# Substitutions in a minibinder against a Bradyrhizobium cupin

The target is a cupin domain-containing protein from Bradyrhizobium.

Target sequence: MTVWSTPANPSCEAQPQDRTTNLATLLPEPGGSTFFVVRFPPDSVMSSIDHEAAGAEQARELPGLADTFDPRRPGFHATPSIDYVIVLEGELCLELEEGEPVRLRRGDIVVQNGTWHAWHNQTGSVAVIAAISLGASKV

Starting binder sequence: SPRTARRRLPDGELRLRRLSPNAVLVVATRRLPDGRTKVLVIRSSADPDDDDAIDALVADFEDQTPDAPPDFVDAFRELLEELFR

Co-folded model of the target and the binder:
Amino acid sequence: MTVWSTPANPSCEAQPQDRTTNLATLLPEPGGSTFFVVRFPPDSVMSSIDHEAAGAEQARELPGLADTFDPRRPGFHATPSIDYVIVLEGELCLELEEGEPVRLRRGDIVVQNGTWHAWHNQTGSVAVIAAISLGASKV
Amino acid sequence: SPRTARRRLPDGELRLRRLSPNAVLVVATRRLPDGRTKVLVIRSSADPDDDDAIDALVADFEDQTPDAPPDFVDAFRELLEELFR
Repeated sequence: MTVWSTPANPSCEAQPQDRTTNLATLLPEPGGSTFFVVRFPPDSVMSSIDHEAAGAEQARELPGLADTFDPRRPGFHATPSIDYVIVLEGELCLELEEGEPVRLRRGDIVVQNGTWHAWHNQTGSVAVIAAISLGASKV
Repeated sequence: SPRTARRRLPDGELRLRRLSPNAVLVVATRRLPDGRTKVLVIRSSADPDDDDAIDALVADFEDQTPDAPPDFVDAFRELLEELFR
């Protein structure tokens, strides 16, 4: 669920428009932002989905993100953004390029700047995050 | 080829991966005093013309994590010395 989005150089004096009605991508432009909430069903619920159908559904639910995923590493993605993440509900594991996954629960905070990562829900309950992505220059 | 180094600390863990002669990927996991976990997954780089990349990277870490305890800062420097040697 996309909550809000701002263009580059937002203004408090403008009459704001809800950009989420026609949002083509969750990826912010440089200097812009997107604020969104993501629900993660348990991994066990997702494991029975046909691979091609799962990819098509992900592209519909996460507009603009499909091309940010690494086809060789399931769930791994990187975006040209600085991301602020808060766990709202349940538990998630944050998998990084190296090392043990980090276990996160409600109230835990992640800050990252365009790094490769994957989210996993190894519990029996839905998990929820709030995320703010600040569009950054790709270098 | 990539190089990595890690350090467990009483309140968390530091993990570094060398990306270039003057850049690292930093994963800092820390339990905050209020019981929450804060995770930083950031790229940090020094000026390629800087003769002391380690000092520059430590200064950047301190600037980005002003709430980090002294043992995290000390460990960060030690891990950088391990990575760049």

Nothing here is measured; all structures and outcomes are computed predictions.

## 1. T37Y+L40F+V41Q

On binder strand 4, T37 touches target D108, L40 touches target V111, and V41 nestles among target L96, Q112 and T115. The backbones of T37 and V41 also pair with the target's. What affinity change is expected from T37Y+L40F+V41Q?

A large decrease, with no reliable pose. Larger side chains may crowd the paired strands, though none can be singled out. The starting design remains the running best.

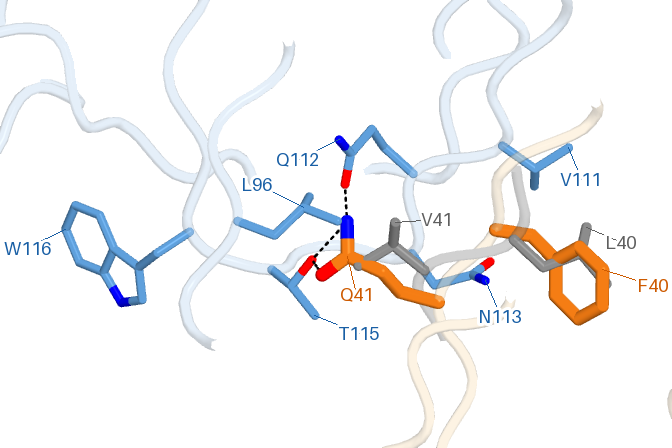
V41Q and L40F near target L96, V111, Q112 and T115, with old side chains gray, new ones orange and target residues blue. Each close-up shows one of several predicted models, with close polar atoms joined by dashes; the text goes by what most predictions agree on, which may be fewer bonds.

## 2. R36F

Binder R36, early in strand 4, rests against target G107. What does R36F do to the interaction?

It is predicted to loosen it greatly, leaving the binder's placement uncertain. A rigid, nonpolar ring may suit this spot less than flexible, charged arginine.

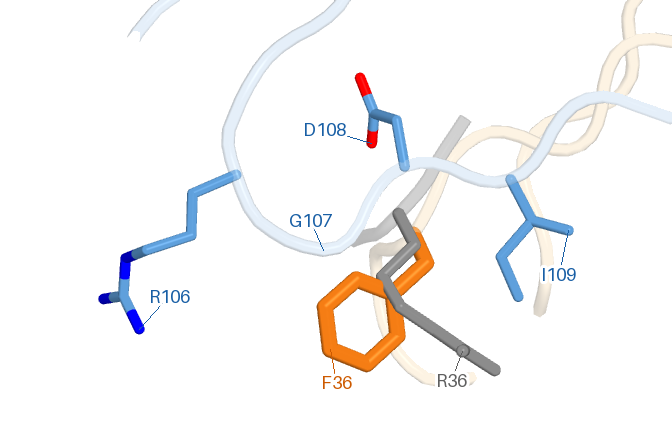
R36F beside target R106, G107 and D108.

## 3. R17H+L25R+V27L

Binder R17 on strand 2 forms salt bridges with target E97 and E98. On strand 3, L25 grazes target T115 and V27 touches target L96. Is predicted binding preserved, improved or reduced following R17H+L25R+V27L?

Preserved, and the running best stands. H17 hydrogen-bonds to target E98, R25 pairs with target E97, and L27 reaches target L96 and V102. Binder R6 gains a salt bridge to target E100, while binder R15 leaves target G99. Gains and losses plausibly cancel.

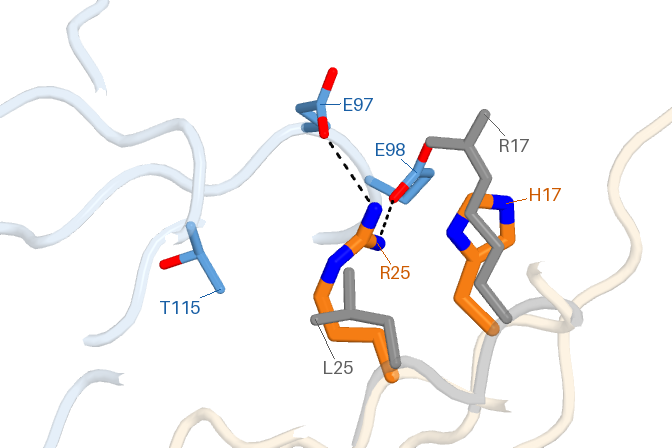
R17H and L25R near target E97, E98 and T115.

## 4. T4S

Binder T4 on strand 1 only brushes target E98. Would you say T4S tends to improve or spoil binding?

It tends to improve predicted binding, and this design becomes the running best. S4 holds no steady contact here; binder L19 meets target E97, and binder R15 leaves target G99. These shifts do not clearly explain the gain.

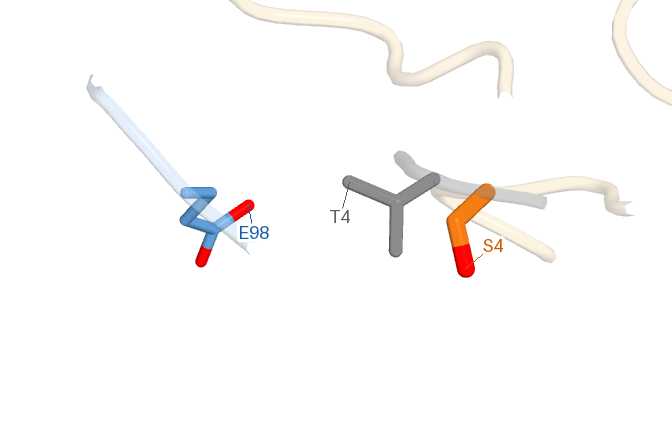
T4S beside target E98.

## 5. I42F

Binder I42 on strand 4 leans on target N113. How should we expect affinity to change with I42F?

Hardly at all, so the substitution is not kept. F42 still touches target N113, whose backbone hydrogen bond with binder R43 gives way to one with binder V41. There seems to be room for a ring, but no reward.

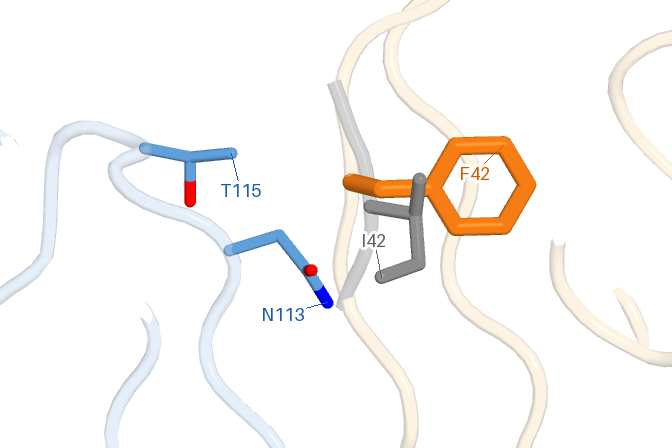
I42F near target N113 and T115.

## 6. R43H

Binder R43, further along strand 4, has a backbone hydrogen bond with target N113. What does R43H do to the interaction?

It loosens the modelled interaction. H43 touches target T115, but the hydrogen bond disappears, as does binder L19's contact with target E97. Histidine probably lacks arginine's reach.

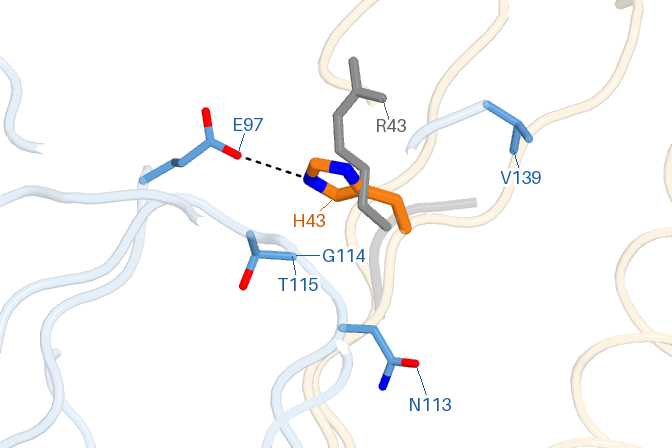
R43H near target N113, G114 and T115.

## 7. R17F+L40M+R43E

Binder R17 now forms a salt bridge with target E98, L40 touches target V111, and R43 bonds to target N113. Is binding preserved, improved or reduced following R17F+L40M+R43E?

Greatly reduced in the prediction, with no dependable pose. Removing positive charges and adding a negative one may be costly near an acidic target loop, but L40M could matter as much.

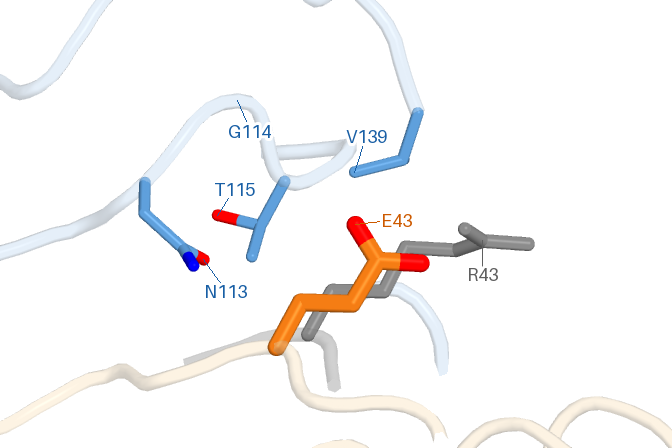
R43E, laid onto the earlier design's pose, near target N113, G114 and T115.

## 8. G35R

Binder G35, at the start of strand 4, makes a backbone hydrogen bond with target R105. Does G35R tend to improve or spoil binding?

It tends to spoil predicted binding. R35 loses that bond and finds no lasting partner. The backbone may need glycine's freedom, and repulsion from target R105 could contribute.

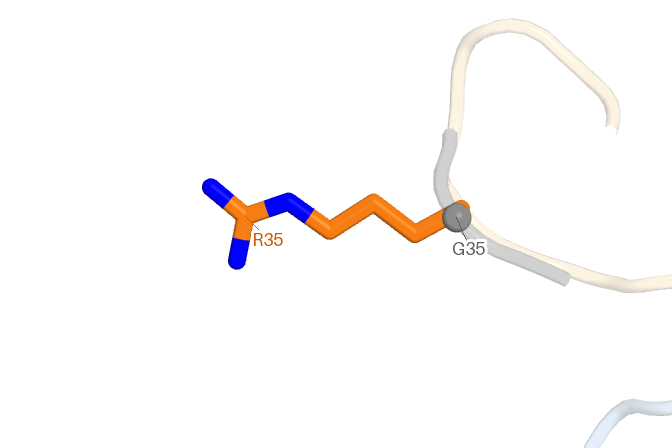
G35R, with no target residue close enough to be drawn.

## 9. V41L

Binder V41 sits against target L96, Q112 and T115, its backbone paired with target V111 and N113. What is the expected affinity change for V41L?

A large decrease, and no convincing complex emerges. Leucine is also hydrophobic but extends further, so it may pry the strands apart. The longer glutamine in design 1 fits this reading.

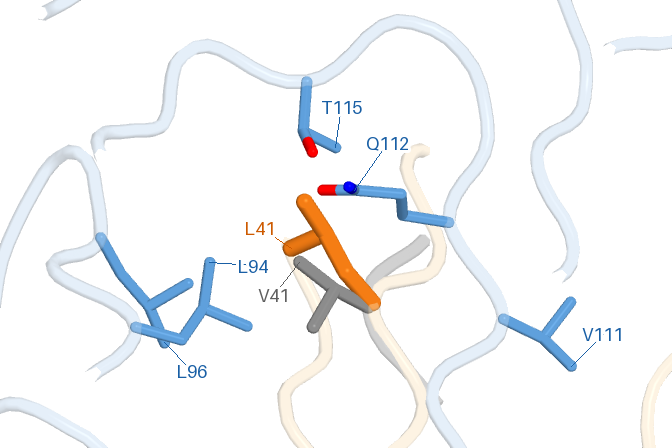
V41L, laid onto the earlier design's pose, near target L96, Q112 and T115.

## 10. K38P

Binder K38, midway along strand 4, makes glancing contact with target I109. Can you say what K38P does to the interaction?

It sharply loosens the computed interaction, leaving no trustworthy pose. Proline lacks an amide hydrogen and restricts the backbone, so it probably distorts the strand where binder T37 and V39 pair with the target.

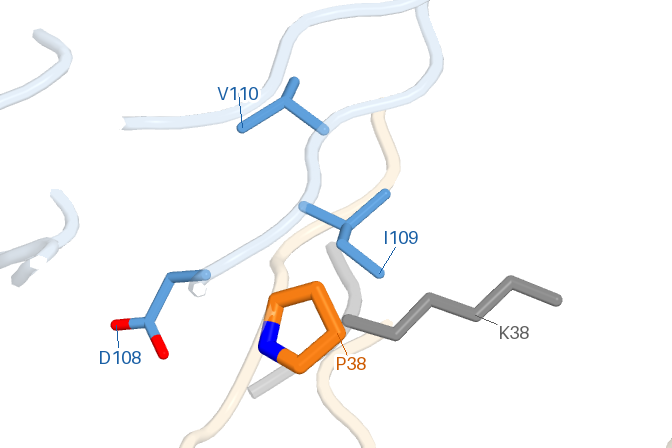
K38P, laid onto the earlier design's pose, near target D108, I109 and V110.

## 11. V27Q+G35A+T37F

Binder V27 touches target L96, G35 bonds to target R105, and T37 engages target D108 and I109. Does V27Q+G35A+T37F preserve, improve or reduce binding?

It severely reduces predicted binding, and the pose is unresolved. Each change is suspect: a polar group beside leucine, a lost glycine, and an aromatic replacing threonine, as in design 1.

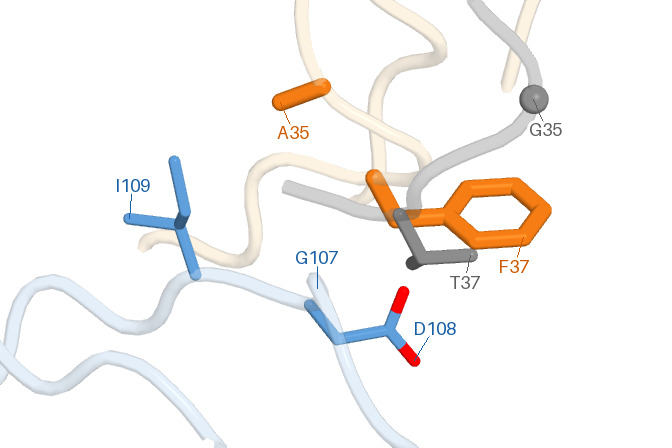
T37F and G35A near target G107, D108 and I109.

## 12. L40M

Binder L40 lies against target V111 in the paired strands. Would L40M alone tend to improve or spoil binding?

It spoils predicted binding badly. M40 still touches target V111, but binder L19 loses target E97 and binder R43 loses its bond to target N113. Branched leucine may steady the strand better than flexible methionine. This substitution could have sufficed to undo design 7.

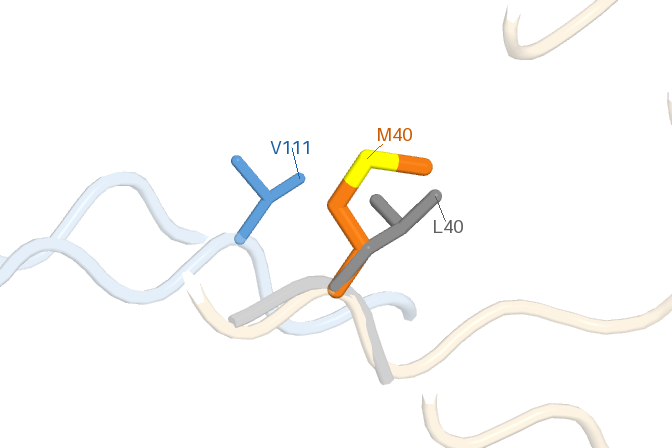
L40M beside target V111.

## 13. G35F

Return to binder G35 and its backbone bond with target R105. What affinity change do we expect from G35F?

A large decrease. F35 has no stable contact, the binder shifts, and its L19, T37 and I42 lose their packing against target E97, D108 and N113, respectively. Since charged and nonpolar replacements both hurt, glycine's small size or flexibility probably matters.

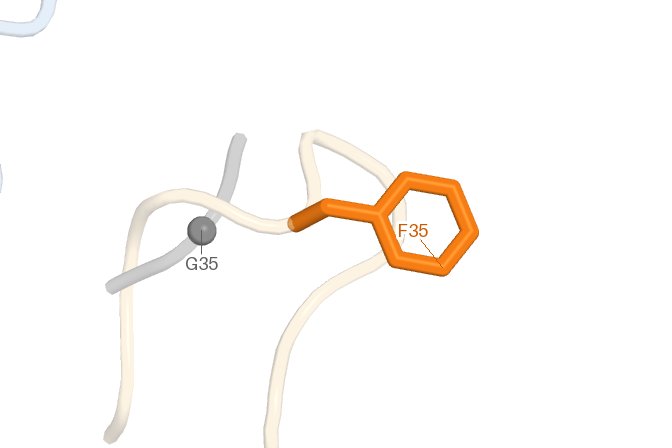
G35F, with the old binder laid onto the new pose and no target residue close enough to be drawn.

## 14. I42L

Binder I42 rests on N113 in a target loop. What does I42L do to the interaction?

Nothing notable; the predicted interaction holds, and the running best is unchanged. L42 keeps the same contact, as phenylalanine does, suggesting that exact shape matters little here.

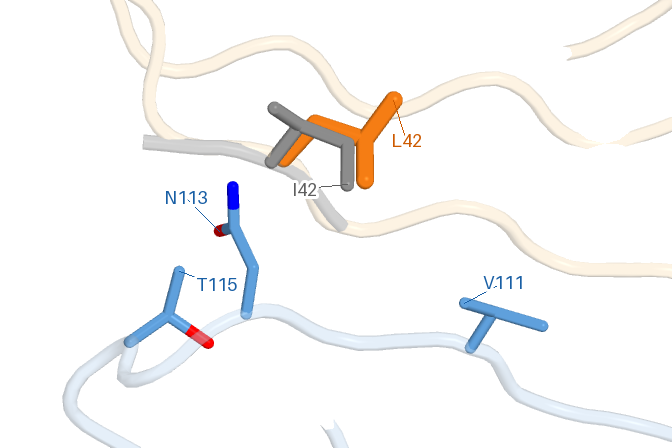
I42L near target V111, N113 and T115.

## 15. V27I+K38L+V41D

Binder V27 touches target L96, K38 skims target I109, and V41 lies among target L96, Q112 and T115. Is predicted binding preserved, improved or reduced following V27I+K38L+V41D?

Improved, and all three join T4S in the running best. I27 touches target L96 and E98, and L38 settles against target I109. D41 retains valine's contacts and adds hydrogen bonds to target Q112 and T115. Among other shifts, binder Q64 gains a hydrogen bond to target N113.

Aspartate may be compact enough to fit while satisfying polar neighbours, and I27 and L38 may pack more fully. Their separate contributions are unknown.

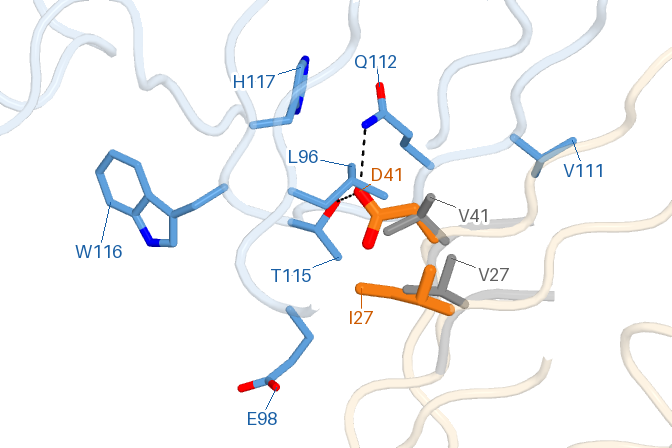
V41D and V27I near target L96, E98, Q112 and T115.

## 16. Q64R

Binder Q64 makes that hydrogen bond to target N113 from helix 1. Do you think Q64R tends to improve or spoil binding?

It tends to improve modelled binding, giving a new running best. R64 has no persistent target contact, while binder R43 now packs against target T115. The benefit may be indirect; the contacts leave it largely unexplained.

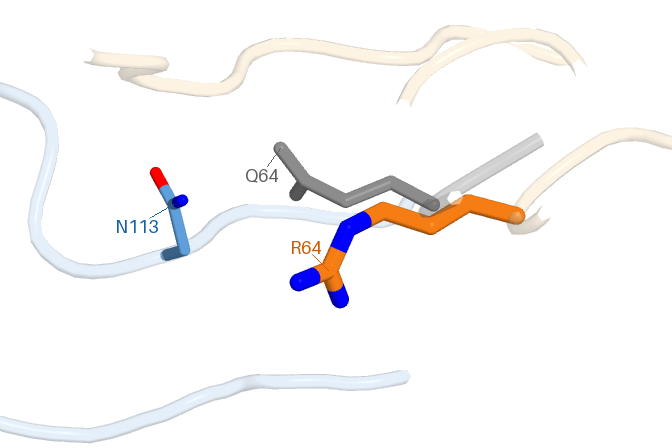
Q64R near target N113.

## 17. L80A

Binder L80 on helix 2 makes no steady contact with the target. What is the expected affinity change for L80A?

A decrease, so leucine stays. A80 makes no steady contact either, so the interface offers no explanation. Trimming leucine may weaken the fold that supports the binding strand.

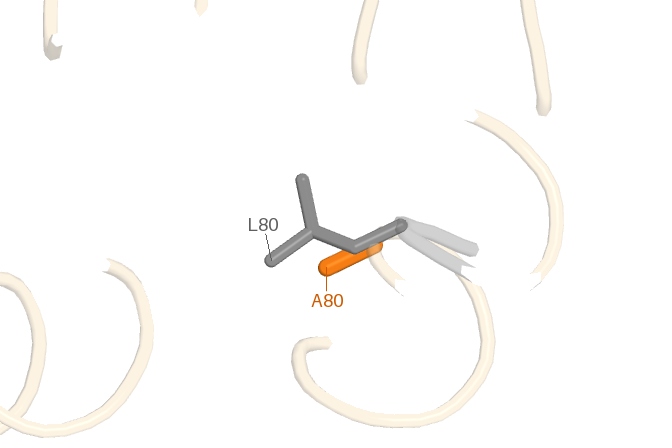
L80A, with no target residue close enough to be drawn.

## What the target wants

The overall best is design 16, carrying T4S+V27I+K38L+V41D+Q64R. It has a confidently modelled interface and is predicted to bind far better than the start.

Final binder sequence: SPRSARRRLPDGELRLRRLSPNAVLVIATRRLPDGRTLVLDIRSSADPDDDDAIDALVADFEDRTPDAPPDFVDAFRELLEELFR

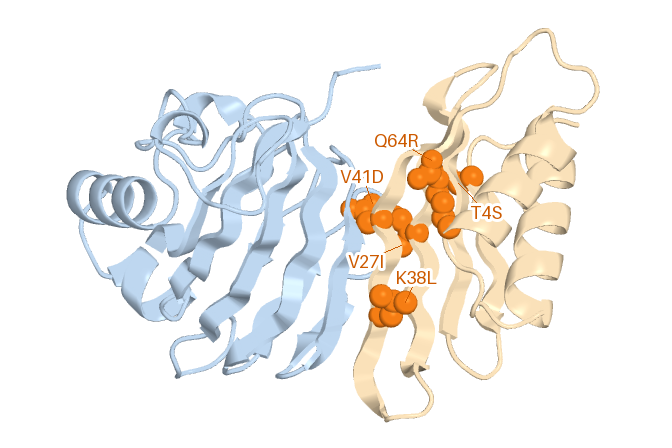
The final complex, with the target pale blue, the binder pale orange and side chains that differ from the start as orange spheres.

The predictions favor an undistorted binder strand 4, with the backbones of T37, V39 and D41 paired to target I109 and V111. Along it, they favor glycine at 35, arginine at 36 and 43, and leucine at 40. Hydrophobic L38 against target I109 and short, polar D41 beside target Q112 and T115 are favored as a group with I27, which covers target L96. Binder position 42 accepts several hydrophobic shapes.

Around that strand, the best model meets acidic target E98 with binder S4, R15 and R17, supplying a hydrogen bond, packing and a salt bridge, respectively. Binder R64 and L80 are favored despite lacking steady target contacts.

In the binder, the predictions argue against proline at 38, bulk at 35, phenylalanine at 36, histidine at 43 and, less certainly, aromatics at 37. They also disfavor L40M and V41L: along the paired strand, even a chemically mild substitution can be costly.